Designing a minibinder against Bacillus subtilis YjbL

A phenylalanine on a strand of the UPF0738 protein YjbL, from Bacillus subtilis, offers its aromatic ring to a binder. It belongs to a site where hydrophobic strand residues are bordered by polar loops and by helices bearing tyrosines. What should a 66-residue helical minibinder put against such a surface? All structures and binding effects here are computed, and only experiments could confirm them.

Target sequence: MQNRIEILNATLSDDQLRLACQTEGNEAERKPSGQMLVDSDHFAFVYILELADSFEYVIIKEHVWPELKQAHAQKIPVVLEAGDQTIELAGLHEELEYLLENIKDNANYGEEMEEKVKRVFL

Starting binder: SVYEIAKEFLRLRAKYKHIPLVNDPIPEFANKLLAVEDESQSPQLQKDLEGFLEKFKAALEEAAKQ

Here is the predicted structure of the unmutated complex.
């Protein structure tokens, strides 16, 4: 396991944004951390999951951002479907709001990341 | 370990996220952490992340003097 969960697609309904991934049959107990980071080299928002002695990184790349924007506008809960587990990404909207404001006019994230974020979210 | 370094970095980030920093190491720390595929046992990765953690602590200490 490379500790990465790549999001394949997102399905928005009135009450959930469901994130689909390739993770199969893993019995590990995954806990939402409430924290997100930015991968500005690969243009992703990365939600942190906690395991007993490690982290997993939920990678939310640009192809998911339109659905994420829609869910964020209405604060629709975002859930990860990982094998048989469904995990709400608690605190995601608070973190996303913080990151969007922090990226704005911030050279530390690079111009391309700021431009891509602005195009979709601002 | 990389996990323990990242855990402490994230703990400090959560605690102090609204404090503006002059030389903010968080974006570079995140990129370094997220780029590595066999991260858990790399001595160089661990050393690099320890360096960023120390920079973060120093930046927080400096901000607290203001």
């Amino acid at each position: 396991m490379q500790n990465r969960i790549e999001i394949l697609n997102a399905t928005l309904s009135d009450d959930q944004l469901r994130l689909a991934c390739q993770t199969e049959g893993n019995e590990a107990e995954r806990k939402p951390s409430g924290q997100m980071l930015v991968d500005s080299d690969h243009f992703a928002f990365v939600y942190i999951l906690e395991l007993a002695d490690s982290f997993e990184y939920v990678i939310i790349k640009e192809h998911v951002w339109p659905e994420l924007k829609q869910a964020h506008a209405q604060k629709i809960p975002v859930v990860l479907e990982a094998g048989d587990q469904t995990i709400e990404l608690a605190g995601l909207h608070e973190e996303l709001e913080y990151l969007l404001e922090n990226i704005k006019d911030n050279a530390n994230y690079g111009e391309e990341m700021e431009e891509k974020v602005k195009r979709v979210f601002l | 370990s990389v996990y323990e370094i990242a855990k402490e970095f994230l703990r400090l980030r959560a605690k102090y996220k609204h404090i503006p920093l002059v030389n903010d190491p968080i974006p570079e720390f995140a990129n370094k952490l997220l780029a590595v595929e066999d991260e858990s046992q790399s001595p160089q990765l661990q050393k690099d992340l320890e360096g960023f953690l120390e920079k973060f602590k120093a930046a927080l200490e400096e901000a607290a003097k203001q």

The binder's first helix sets Y3, A6, K7 and L10 against that phenylalanine, the target's F55, while its second helix runs from the target's Y109 across to Y57. Each round makes substitutions in the best design so far, called the reference, and is judged against it.

What happens with L10T/E39V, in the first and third helices? Predicted affinity decreases sharply. L10 lay against the target's Q35, L37, I48 and F55, whereas E39 only grazed its N3. The variant cannot be placed reliably, so there are no new contacts to read. Threonine is probably too small and polar for this patch, though the two substitutions are not tested separately.

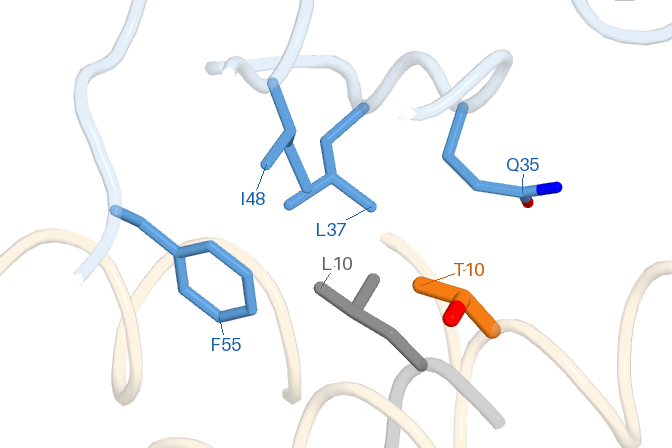
L10T beside target Q35, L37, I48 and F55, with the old side chain gray, the new one orange and target residues blue. The close-ups each come from a single predicted structure, whose polar contacts are dashed; the text goes by what most predictions agree on, which may be fewer bonds.

How does the second helix take the charges of P27D/N31K? The design ranks worse. D27 hydrogen-bonds to the target's Y109 but lacks proline's contact with N108. K31 trades hydrogen bonds to the target's S40 for a salt bridge with D41. The new polar pairings may not repay the cost of drawing charged groups away from water.

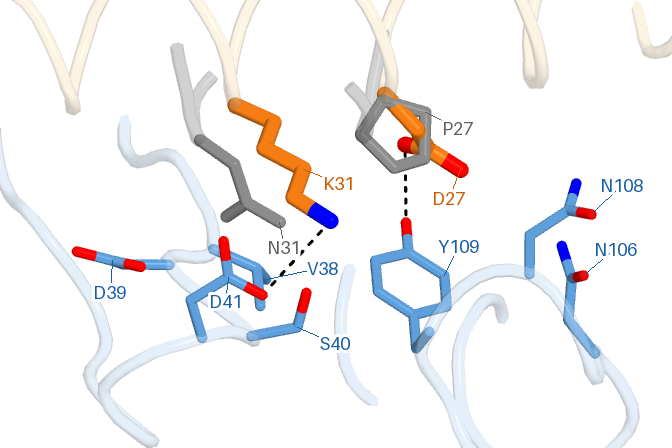
P27D/N31K with target S40, D41, N108 and Y109.

And small residues at the same positions, P27A/N31G? The modelled interface improves, and this becomes the reference. A27 still rests on the target's N108 and Y109, while G31 gives up the bonds to S40. Elsewhere, binder D24 gains a hydrogen bond to N108, and binder L34 replaces L10 against the target's L37. The benefit may come from this resettling.

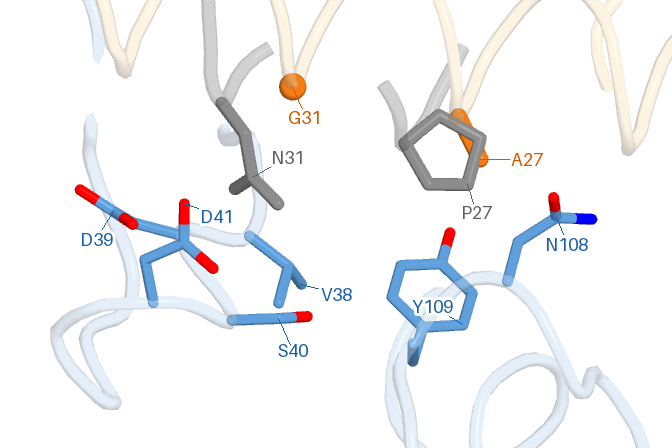
P27A/N31G with target D39, S40, N108 and Y109.

What does R13Y/A14K/I26F do across the first two helices? It is expected to hurt badly. R13 hydrogen-bonded to the target's Q35 and M36 backbone, lay on L37 and formed a salt bridge with E95. Tyrosine instead hydrogen-bonds to E95 and leans on Y98, while binder K14 and F26 hardly reach the target. Losing arginine's charged network is the likeliest cause, although it is not isolated.

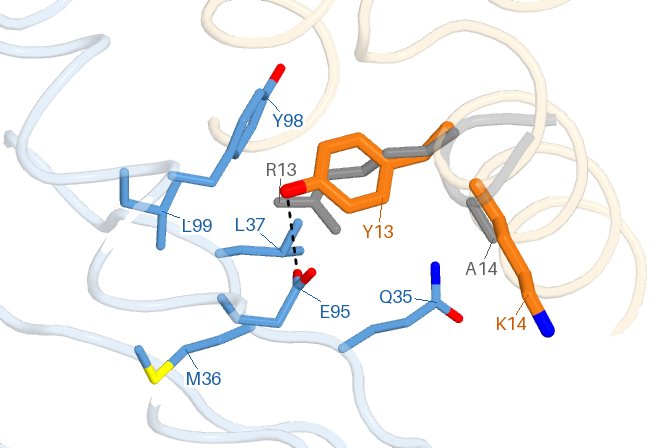
R13Y/A14K with target Q35, M36, L37, E95 and Y98.

Where does A14K/A27P land? Far below the reference in the ranking. Binder position 14 only skims the target either way, and proline meets the target's N108 and Y109 as alanine did. Binder D24 now bonds to N108 through its backbone, and L10 replaces L34 against the target's L37. These modest shifts do not explain so large a drop.

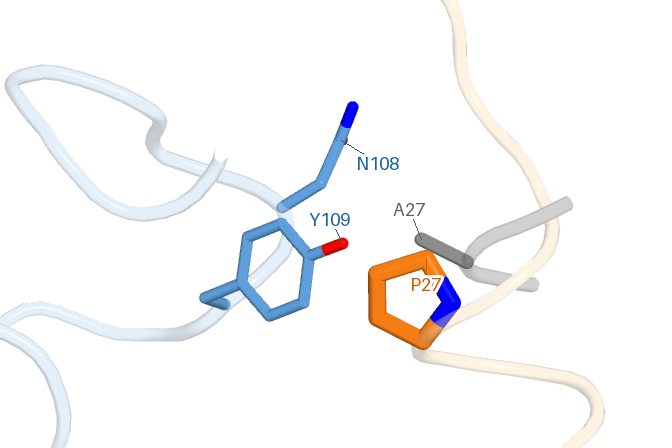
A27P with target N108 and Y109.

What about K17W/A27K, which puts a large ring in the loop after the first helix? The modelled interaction gets weaker. Tryptophan stays against the target's Y98, but the salt bridge to E95 and the backbone hydrogen bond to Y98 are gone. Binder K27 keeps alanine's partners, so the missing charge at position 17 is a plausible cause.

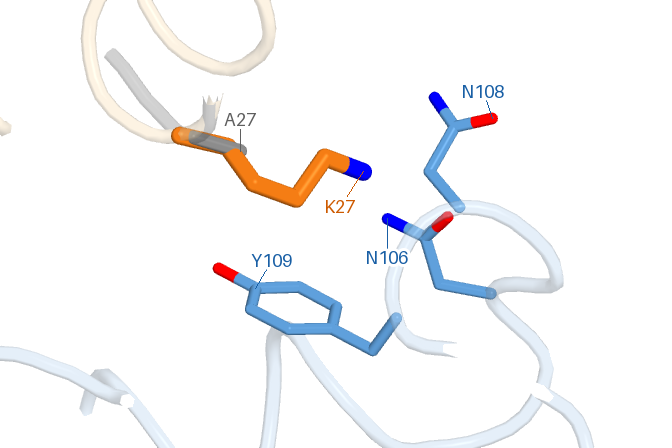
A27K with target N106, N108 and Y109.

How does K7W/E37H fare, in the first helix and the loop after the second? The modelled interface deteriorates markedly. W7 lies on the target's F55 as lysine did, and H37 adds hydrogen bonds to its N3 and Y57. Meanwhile binder L34 leaves the target's L37 and V46, suggesting a shifted pose that gains polar contacts at the expense of hydrophobic packing.

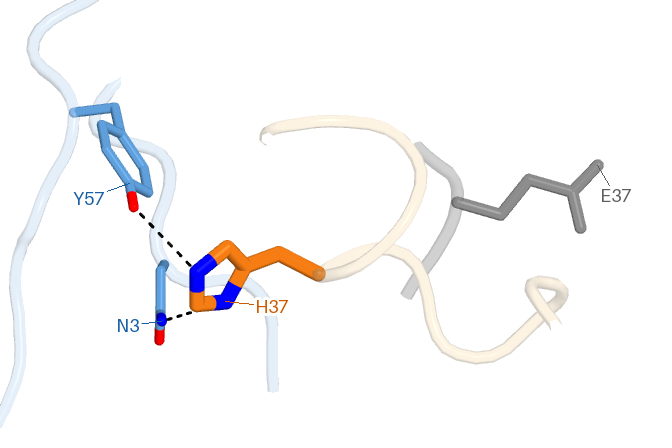
E37H with target N3 and Y57, the old binder laid onto the new pose.

What follows from one substitution in each helix, K7R/G31N/F56L? Predicted affinity increases, and all three pass into the new reference. R7 remains on the target's F55, N31 recovers its hydrogen bonds to the side chain and backbone of target S40, and L56 has no lasting contact. Binder L10 also reaches the target's I48, and binder N23 its Y98. An amide suits the polar S40 loop, but the credit cannot be divided.

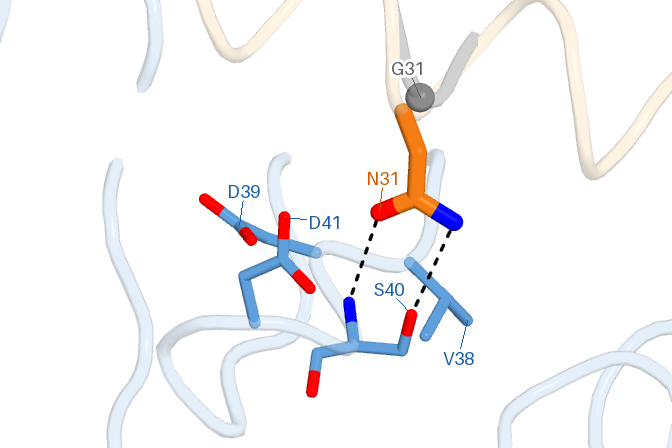
G31N with target V38, D39, S40 and D41.

Does N23R/D24S, in the loop before the second helix, move the ranking? Hardly, so the reference stays. Arginine gives up asparagine's hydrogen bonds to the target's Y98 and N102, while serine keeps a bond to N108. Binder K17 and H18 gain contacts with Y98, perhaps in compensation.

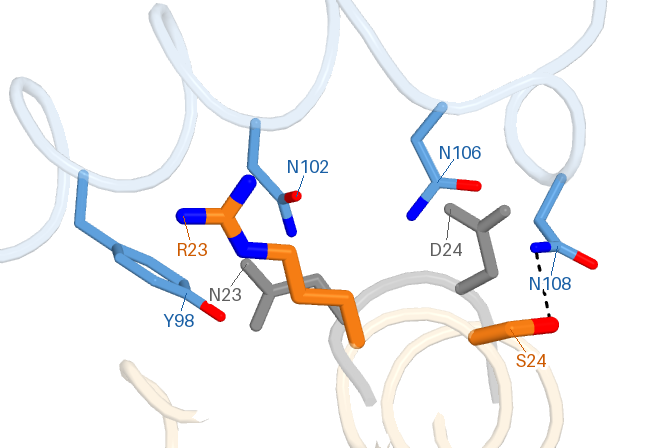
N23R/D24S with target Y98, N102, N106 and N108.

What does A14K/A27P do on this reference? Predicted affinity is about level, and the pair is not kept. K14 still only brushes the target's Q35, and P27 adds contact with its N108, while binder N23 loses its bonds to Y98 and N102. The same pair ranked far worse earlier, so its effect depends on the surrounding sequence.

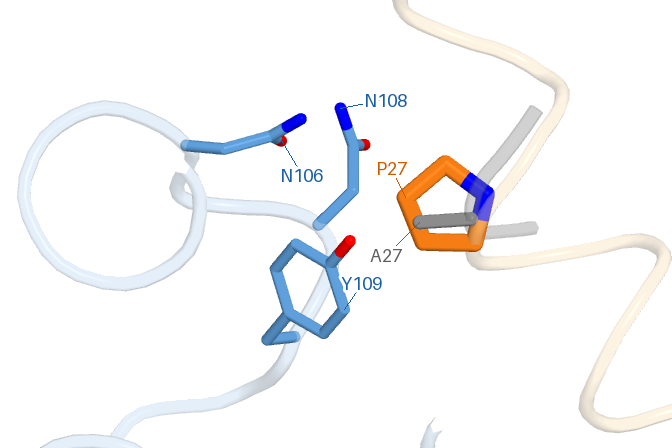
A27P with target N106, N108 and Y109.

And R7K/D24S? The design ranks about the same, leaving the reference in place. Lysine covers the target's F55 as arginine did, presumably with its similar hydrocarbon stem, and S24 bonds to the target's N106 instead of N108. Backbone bonds to target R4 disappear while binder E37 gains bonds to N3 and Y57, possibly an even trade.

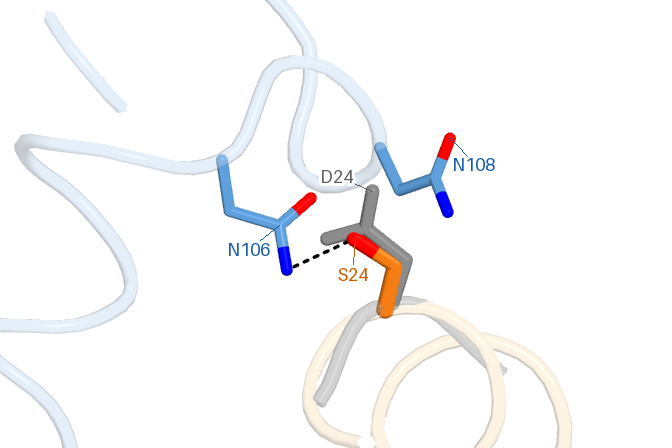
D24S with target N106 and N108.

What comes of R13W/L34M, in the first and second helices? The modelled interaction gets much weaker. Like tyrosine before it, tryptophan turns to the target's Y98 and abandons Q35, M36 and the E95 salt bridge. Methionine keeps most of leucine's partners, though not the target's L37. Suspicion again falls on losing R13, but L34M may contribute.

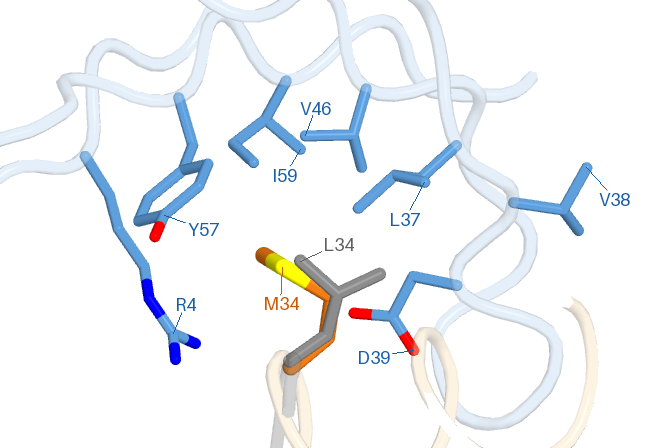
L34M with target R4, L37, D39, V46 and Y57.

How does A14K/A27P/S42A compare, with its added substitution in the third helix? No real change in binding is expected, and the reference holds. Position 42 has no steady partner as serine or alanine. Once more K14 skims the target's Q35, P27 gains its N108, and binder N23 loses its hydrogen bonds.

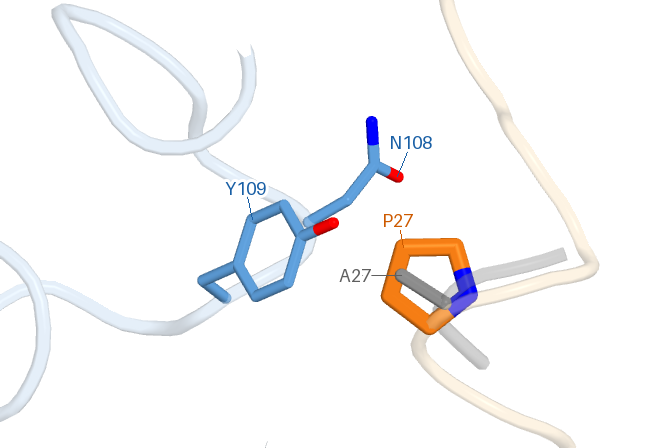
A27P beside target N108 and Y109.

What about A27P/S42A, with position 14 left as alanine? It ranks slightly better and becomes the reference. Proline's ring spans the target's N108 and Y109, where alanine met only Y109, and A42 stays out of contact. Binder Y3 gains a hydrogen bond to the target's E50, and K17 regains its backbone bond to Y98. Comparison with the previous round suggests a small cost for lysine at position 14.

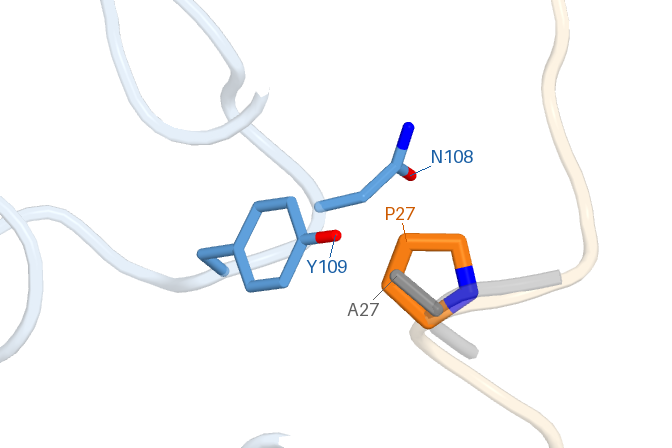
A27P shown against target N108 and Y109.

What is the effect of P25A/N31G, both in the second helix? Predicted affinity decreases steeply. Glycine loses the bonds to the target's S40 and merely grazes D39 and D41, while position 25 has no steady contact either way. Yet G31 was part of an earlier improvement, so those bonds are unlikely to be the whole story. Removing a proline near the helix start while adding a flexible glycine may loosen the helix.

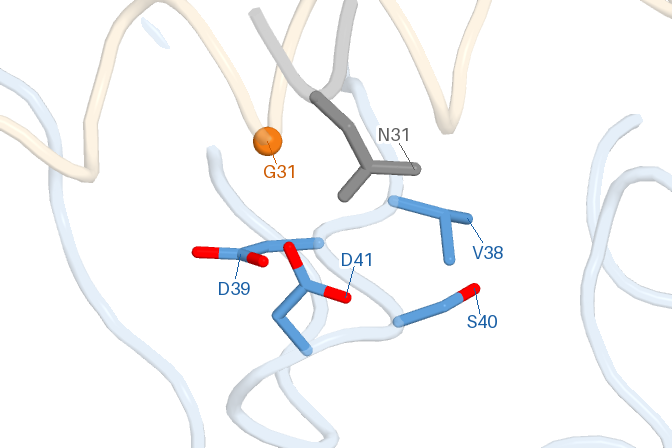
N31G with target V38, D39, S40 and D41.

The best design is therefore the one from the A27P/S42A round, which ranks far better than the start and has a confidently predicted interface. Positions 27 and 31 have returned to their original residues, leaving K7R/S42A/F56L as the net change. Only R7 among these touches the target steadily, so direct contacts do not readily explain the size of the gain.

Final binder: SVYEIAREFLRLRAKYKHIPLVNDPIPEFANKLLAVEDESQAPQLQKDLEGFLEKLKAALEEAAKQ

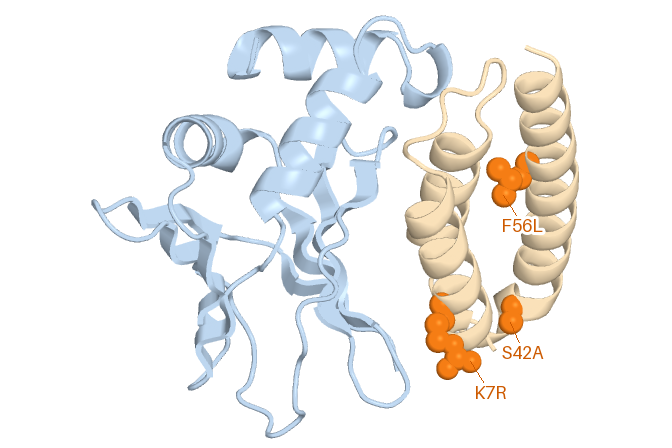
The final complex, with the target pale blue, the binder pale orange and the K7R/S42A/F56L side chains as orange spheres.

So what does YjbL want from a binder? On the first helix, the predictions favor Y3, A6 and a long arginine or lysine at 7 around the target's F55, with leucine at 10 between F55 and L37. They favor arginine at 13 and lysine at 17 as positive partners for the target's E95. On the second helix, they favor compact proline or alanine at 27, depending on context, against the target's Y109, asparagine at 31 facing S40, and leucine at 34 on L37, V46 and Y57.

Because the substitutions came in groups, the warnings are inferences. The predictions argue against aromatic rings at 7, 13 or 17, a small polar residue at 10, charges at 27 and 31, and glycine at 31 combined with the loss of P25.